Designing a minibinder for an Alicyclobacillus IPT/TIG domain-containing protein

Our target is an IPT/TIG domain-containing protein from Alicyclobacillus, possibly a single domain of it: MWMLGASLIGHSISGQHVTTPAQSHSGIRATVISSEPSSEIQITLSGTIQNGALVLPVVLTQNVGGHTVTIKGSAMLDTGDQMAVTVDGTALEEAGEIPSNSVTIYGFGGSSQVRQYLDISIAPAQLSDAPFVSNITAYGGEEVIDQAVGGSAAQGTPYVACIGLPVLSQGTLVVHGNRWSWTYTPLM

We start from this 64-residue minibinder: DLEIEIRFRFRRRGNEYFFTVTIRIRGDVATVSVSASSDNDSEFEISFESRSLRDLIFRLFELL

Predicted starting complex, target first:
């Protein structure tokens, strides 16, 4: 999705020039990160609270049996959700995913029939190689995702996932005024 | 609008380097800044293009 430089034509990038001729850097040779054990990466996402919600654009990927399904959309960050990840099962199945089974879960809105989706990974849409969820089992169902994200409000912002406390608590979430931030270590 | 901050820590040849990449996204427009420092208290800013986090790490490592 994002391309540094190429996607940013016409804007100043602060800083000094790279020491090599930087005419077109369409592809950087992969260099094996050597045995440096202290190579540590942290990512902080931040934005404003929108309609009472913490909203993050994400890319959601499933890899099952050599079949890859990818969808993009908004995720809600919800500390009140005890499920690690809840997904829009309809969107996944329309993209070709096949759920593994169905289970019943209970919430404050009652019980619902949900499906499990294996091998789900989720990353920020603008940083798709830095997932915060990798190869987990997610649960989907219209009643569950609609309840979590306020279904009628999602018409203008279709939610594909709800990211719950088990995921959020593995990083640092700060809500201050009308702003939020979440810091995590990517699963690369 | 969304802001993404990526912080890297590398050790190379006895030095420790810290990079901060900030991506600010407003609609269809994104701006990128990079700042870097080392444990010998030198700070500098660099600019480059990258298509992924892996490429970004690779480019930063090559500059050192």
């Amino acid at each position: 999705m994002w391309m540094l430089g190429a996607s940013l034509i016409g804007h100043s990038i602060s800083g000094q020039h790279v020491t090599t001729p930087a005419q077109s850097h369409s592809g950087i040779r992969a260099t094996v990160i050597s045995s440096e054990p202290s190579s540590e990466i942290q990512i902080t996402l931040s934005g404003t609270i929108q309609n009472g919600a913490l909203v993050l654009p994400v890319v959601l990927t499933q890899n099952v049996g050599g079949h890859t399904v990818t969808i993009k959309g908004s995720a809600m960050l919800d500390t009140g959700d005890q499920m690690a990840v809840t997904v829009d099962g309809t969107a996944l199945e329309e993209a070709g995913e096949i759920p593994s089974n169905s289970v019943t879960i209970y919430g404050f809105g009652g019980s619902s029939q949900v499906r499990q989706y294996l091998d789900i990974s989720i990353a920020p849409a603008q940083l798709s190689d830095a997932p915060f969820v990798s190869n987990i089992t997610a649960y989907g169902g219209e009643e569950v995702i609609d309840q979590a994200v306020g279904g009628s409000a999602a018409q203008g912002t279709p939610y594909v996932a709800c990211i719950g406390l088990p995921v959020l608590s593995q990083g640092t979430l700060v809500v201050h005024g009308n702003r939020w931030s979440w810091t995590y270590t990517p699963l690369m | 609008d969304l802001e993404i901050e990526i912080r890297f820590r590398f050790r190379r040849r006895g030095n420790e380097y810290f990079f901060t990449v900030t991506i600010r996204i407003r609609g269809d427009v994104a701006t990128v800044s990079v700042s870097a420092s080392s444990d010998n208290d030198s700070e500098f800013e660099i600019s480059f293009e990258s298509r992924s986090l892996r490429d970004l790490i690779f480019r930063l490592f090559e500059l050192l």

Nothing here is measured in the laboratory: the structures and the effects on binding are all computed predictions.

The site centres on a target strand running from S38 to T48. The binder lays its first strand alongside, so that the backbones of its E3, E5, R7 and R9 hydrogen-bond to those of target S46, T44, Q42 and E40. The alternating binder residues, L2, I4, I6 and F8, rest on hydrophobic target side chains, including W180, L45, I43 and I41. The binder's helix also takes part, with the backbone of L53 and R54 bonding to target D129. From here on, a residue is the binder's unless I assign it to the target.

Round one tries V32->I + I57->L + F58->E, and the variant is predicted to bind worse than the start. In the starting helix, I57 lies against target I41 and F58 against target A30 and T31, while V32, in strand three, grazes target L4. The variant cannot be placed reliably, so its contacts are unknown. Trading a packed ring for a charge may hurt, as may reshaping position 57. The start remains the running best.

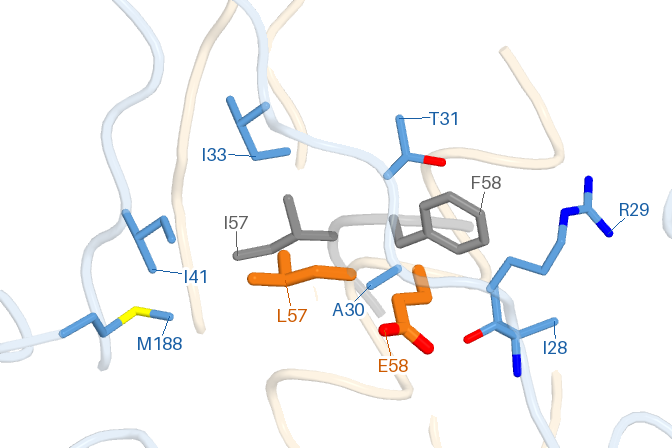
I57->L + F58->E near target A30, T31 and I41, with old side chains gray, new ones orange and target residues blue. Here and below, any dashes link polar atoms that lie close in one sampled model; some don't hold up in repeat predictions, and the text doesn't count them.

Round two, E3->K + I4->K + E45->D + I46->K, is far inferior by the score. E3 normally pairs with target S46 and I4 sits against target L45, whereas positions 45 and 46, in strand four, have no lasting contact. No dependable binding position emerges. Both isoleucines give way to a charge, which could spoil the interface at position 4 and the binder's own fold at 46.

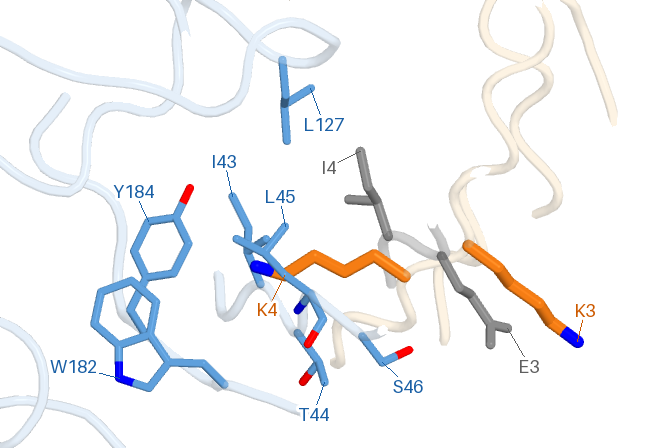
I4->K + E3->K beside target T44, L45 and S46.

In round three, R7->G + F10->A + F58->W is predicted to be strongly deleterious. R7 bonds to target Q42 both within the backbone pairing and beyond it, and F10 skims target E36, S38 and S39. The variant's placement is uncertain. Glycine removes the side chain and makes a strand more flexible, which could loosen the pairing, and tryptophan may fit poorly beside target A30 and T31.

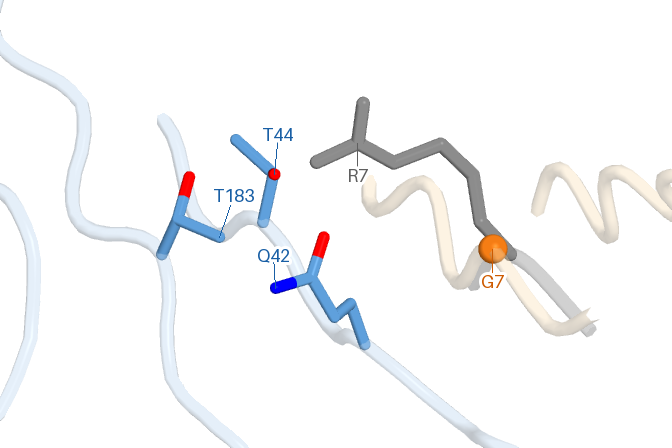
R7->G opposite target Q42 and T44.

With E3->N + R9->E + L53->M, round four is predicted to bind worse. In the running best, R9 forms a salt bridge with target E40, and L53 leans on target M188. We have no trustworthy arrangement for the variant, but a glutamate at 9 would face another negative charge. Asparagine, a weak strand former, could also unsettle the pairing with target S46.

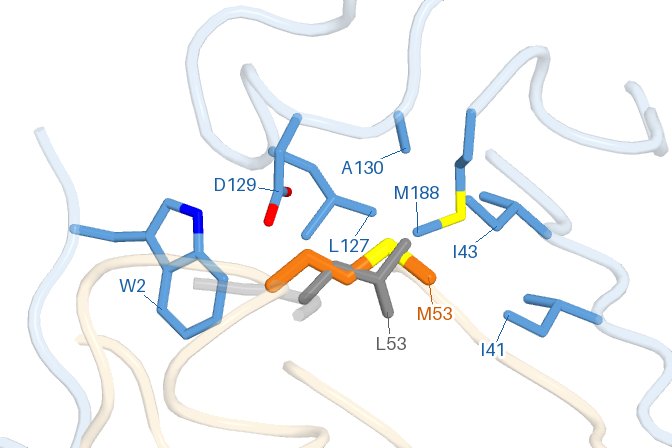
L53->M among target L127, D129, A130 and M188.

Round five brings I4->F + E5->P + L63->A, which is predicted to bind much worse. Originally I4 meets target L45, E5 pairs with target T44, and L63 of the helix just reaches target V18. The new contacts are unresolved. Proline is a natural suspect, because it lacks the backbone hydrogen that strand pairing uses, so we learn little about phenylalanine at 4.

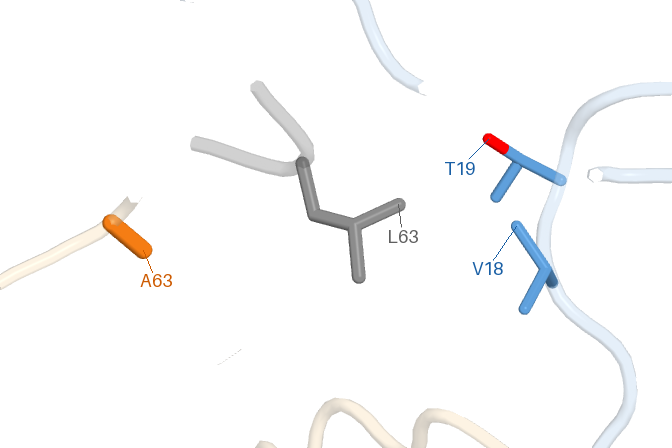
L63->A near target V18 and T19.

Round six combines D1->N + I23->V + S50->N + L53->F and is inferior by the score. The loop residues D1 and S50 have only glancing contacts, but I23, in strand two, rests on target W2, and L53 on target M188. The variant settles into no clear position. A shorter valine might leave a gap, and a ring at 53 might crowd the helix's approach to target D129.

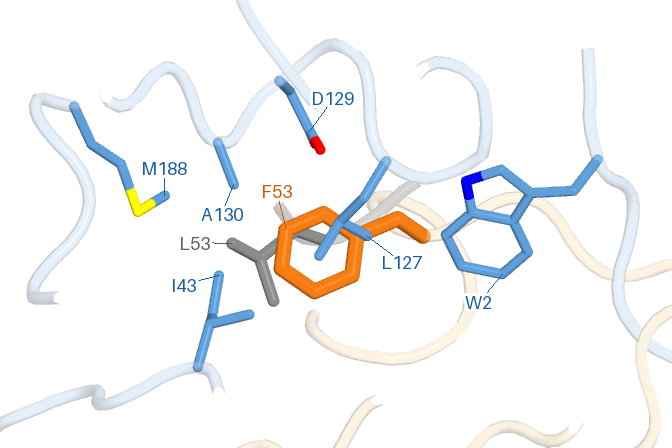
L53->F with target W2, D129 and M188.

For round seven, E49->R + E62->Q is predicted to be roughly neutral. Loop position 49 goes from no persistent contact to brushing target M3, while helix position 62 gives up its light touch on target I28, R29 and T31. The binder shifts, bringing R54 and I57 against target M188, yet these new contacts yield no clear predicted gain. We keep the starting design.

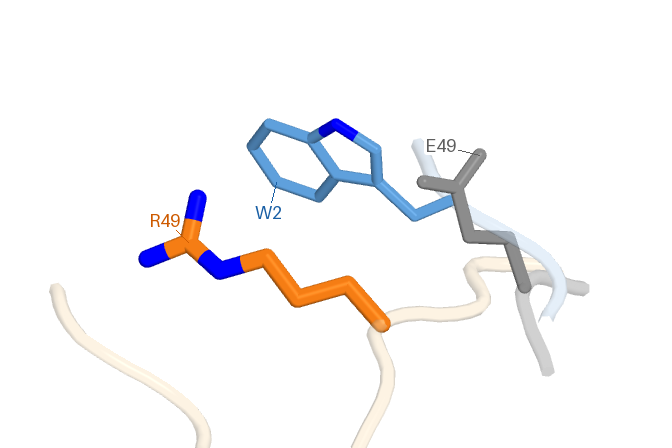
E49->R near target W2.

In round eight we have L2->E + R9->M + S50->A + F61->L, a set predicted to be deleterious. L2 ordinarily nestles against target L56, P57 and W180, a hydrophobic patch ill suited to glutamate, and methionine at 9 cannot form the salt bridge with target E40. S50 and F61 have little or no contact beforehand. Either strand edit could be responsible, though the variant's contacts are too uncertain to tell.

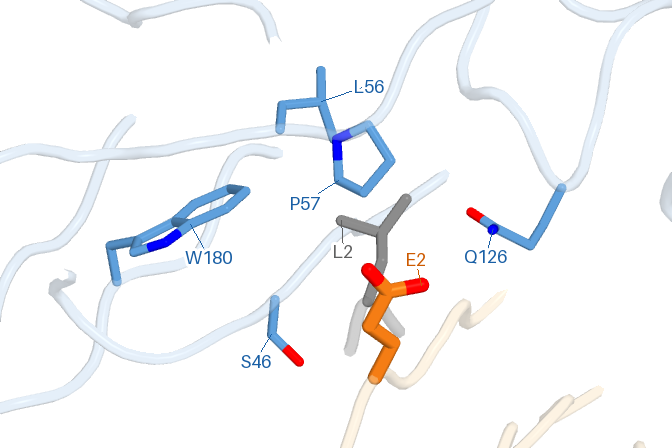
L2->E beside target L56, P57 and W180.

Round nine, R9->E + F58->Y, is predicted to bind worse. Here we can inspect the new interface, in a shifted position. The salt bridge is gone, leaving E9 close to the equally negative target E40, and Y58 does not maintain the packing on target A30 and T31. Repulsion is a plausible cause, but the two edits cannot be separated.

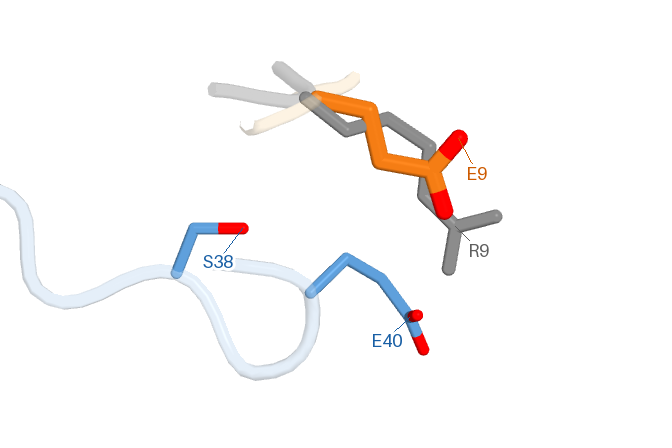
R9->E alongside target S38 and E40.

The edits of round ten, R7->Y + L53->K + R59->F, give a design far inferior by the score. They replace the arginines that hydrogen-bond to target Q42 and to the backbone of target H25, and they put a charge where leucine meets target M188. Lost bonds or poorer packing could each matter, although no reliable complex is available to show it.

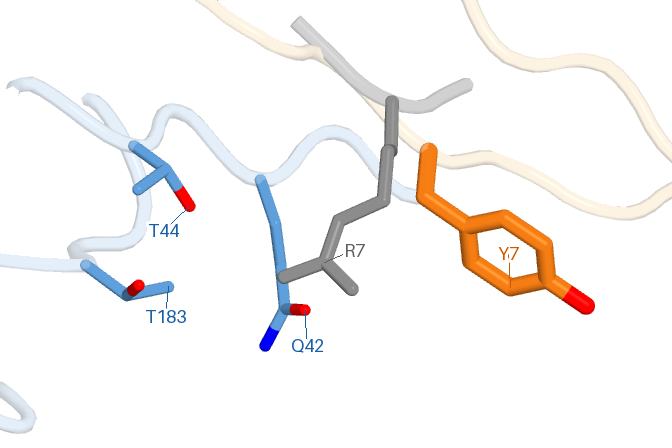
R7->Y across from target Q42, T44 and T183.

Round eleven tries E5->T + F8->L + E16->R + R51->T, and the variant is predicted to bind better. T5 preserves the pairing with target T44, and L8 preserves the packing on target I41. Position 16, in strand two, stays out of steady contact, while loop position 51 moves its faint touch from target W2 to target Q126 and L127. As the binder shifts, I4 gains target L127, R7 bonds to target T44, and S52 bonds to target D129. Threonine favors strands and leucine remains hydrophobic, which may help the strand seat itself, but the credit belongs to the set. It becomes the running best.

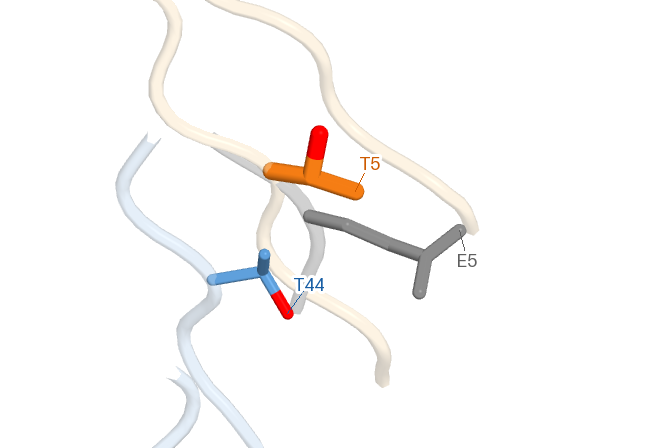
E5->T opposite target T44.

On that background, round twelve makes L2->K + E3->D + R11->Q + E45->L and is predicted to bind much worse. Beforehand, L2 lies on target L56 and W180, E3 pairs with target S46, R11 grazes target S38, and E45 has no stable partner. The variant cannot be positioned with confidence. Both a negative and a positive charge at 2 have now appeared in inferior designs, suggesting a need for a hydrophobic residue. Aspartate at 3 may also weaken the strand.

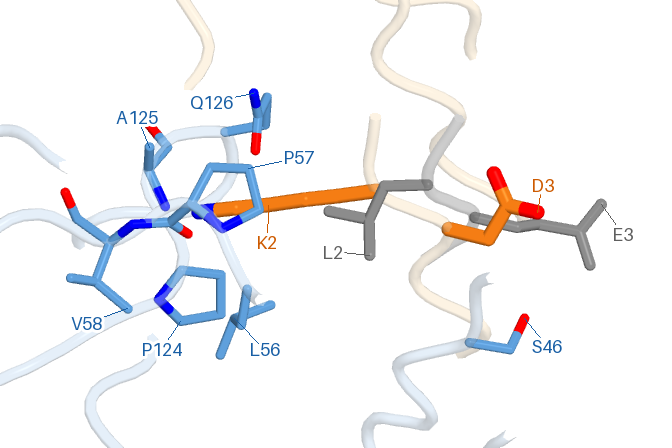
L2->K + E3->D near target S46, L56 and P57.

Round thirteen, E43->V + F48->V, is superior by the score. Neither loop position holds a contact with the target, before or after. The binder moves, and I4 adds packing against target Q126. The effect may come through the binder's own shape, since contacts at the edited positions do not explain it. Both valines are carried forward.

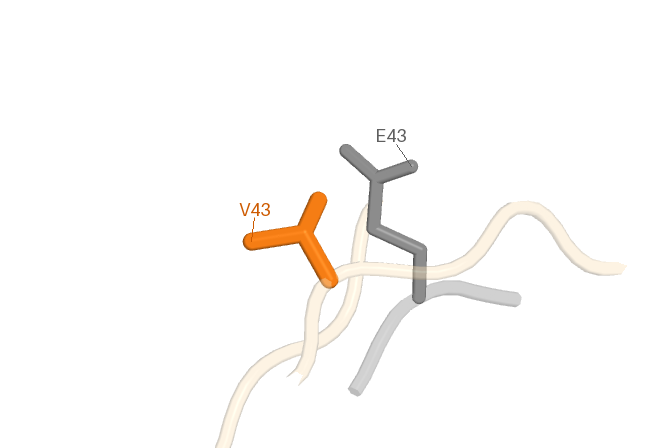
E43->V, with no target residue close enough to draw.

In round fourteen, E3->F + I4->N + I57->E is predicted to be highly deleterious. In the running best, E3 pairs with target S46, I4 lies against target L45, Q126 and L127, and I57 lightly touches target I41 and M188. The new arrangement is unclear. A polar asparagine and a charged glutamate probably suit those largely hydrophobic surfaces poorly, and the edits are dropped.

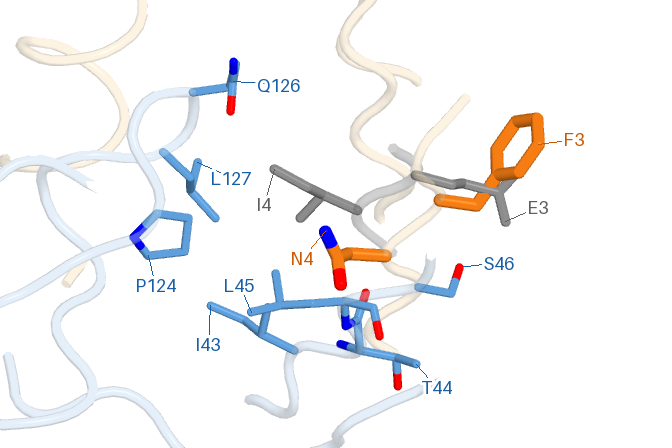
I4->N + E3->F with target L45, S46, Q126 and L127.

Round fifteen edits the helix with I57->W + F58->M + F61->A, and the result is far inferior by the score. W57 packs against target S39 and I41, where isoleucine had only light contacts, but A61 loses phenylalanine's hold on target P37. Position 58 now lacks a steady contact with either side chain. The binder shifts, so that R9 gains packing on target E40 while I4 loses target Q126. The bulky tryptophan may displace the binder, or the missing ring at 61 may be the greater cost.

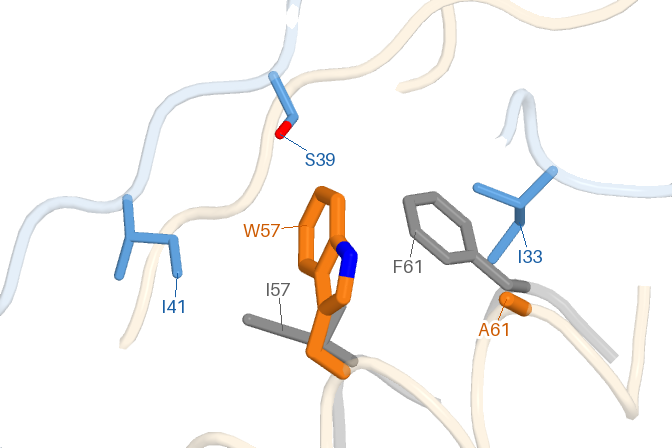
I57->W + F61->A near target I33, S39 and I41.

With S35->V + N40->S + E62->A, round sixteen is predicted to be beneficial. These positions lie in strand three, a loop and the helix, and none engages the target steadily in either design. The binder shifts again, but the contacts offer no explanation. Valine suits strands and alanine suits helices, so a steadier fold is one possibility. All three edits are kept.

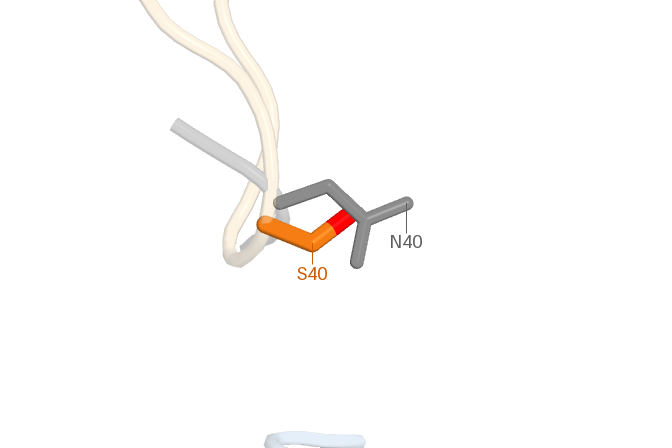
N40->S, with no target residue within drawing range.

That design is the best overall, far superior to the start by the score and with a confidently predicted interface. It carries E5->T + F8->L + E16->R + S35->V + N40->S + E43->V + F48->V + R51->T + E62->A.

Its sequence is: DLEITIRLRFRRRGNRYFFTVTIRIRGDVATVSVVASSDSDSVFEISVESTSLRDLIFRLFALL

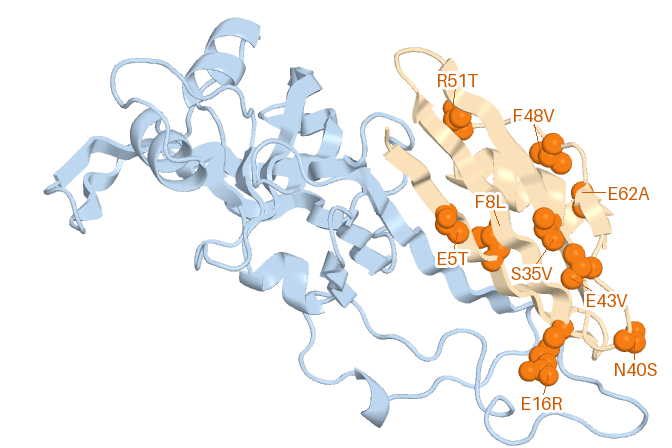
The whole final complex, with the target pale blue, the binder pale orange and side chains that differ from the start as orange spheres.

So what does this target want? The predictions favor an unbroken binder strand whose positions 3, 5, 7, 9 and 11 pair with target S46, T44, Q42, E40 and S38. Between them they favor hydrophobic side chains: L2 on target L56 and W180, I4 on target L45, Q126 and L127, I6 on target I43 and L127, and L8 on target I41, with F10 against target S39. They also favor keeping arginine at 7, and at 9, where it complements the charge of target E40.

The helix supplies a second modelled anchor. S52 and the backbone of L53 and R54 bond to target D129, L53 fits against target A130, P186 and M188, I57 spans target I41 and M188, and F61 covers target P37.

The predictions disfavor charged or polar residues at 2 and 4, proline or glycine in the pairing strand, an acid at 9, and charges or bulky rings at 53 and 57. Because every round changes several residues, these preferences are inferences. The designs predicted to bind better all preserve the chemistry of both anchors, and most of their edits fall at positions with little or no target contact.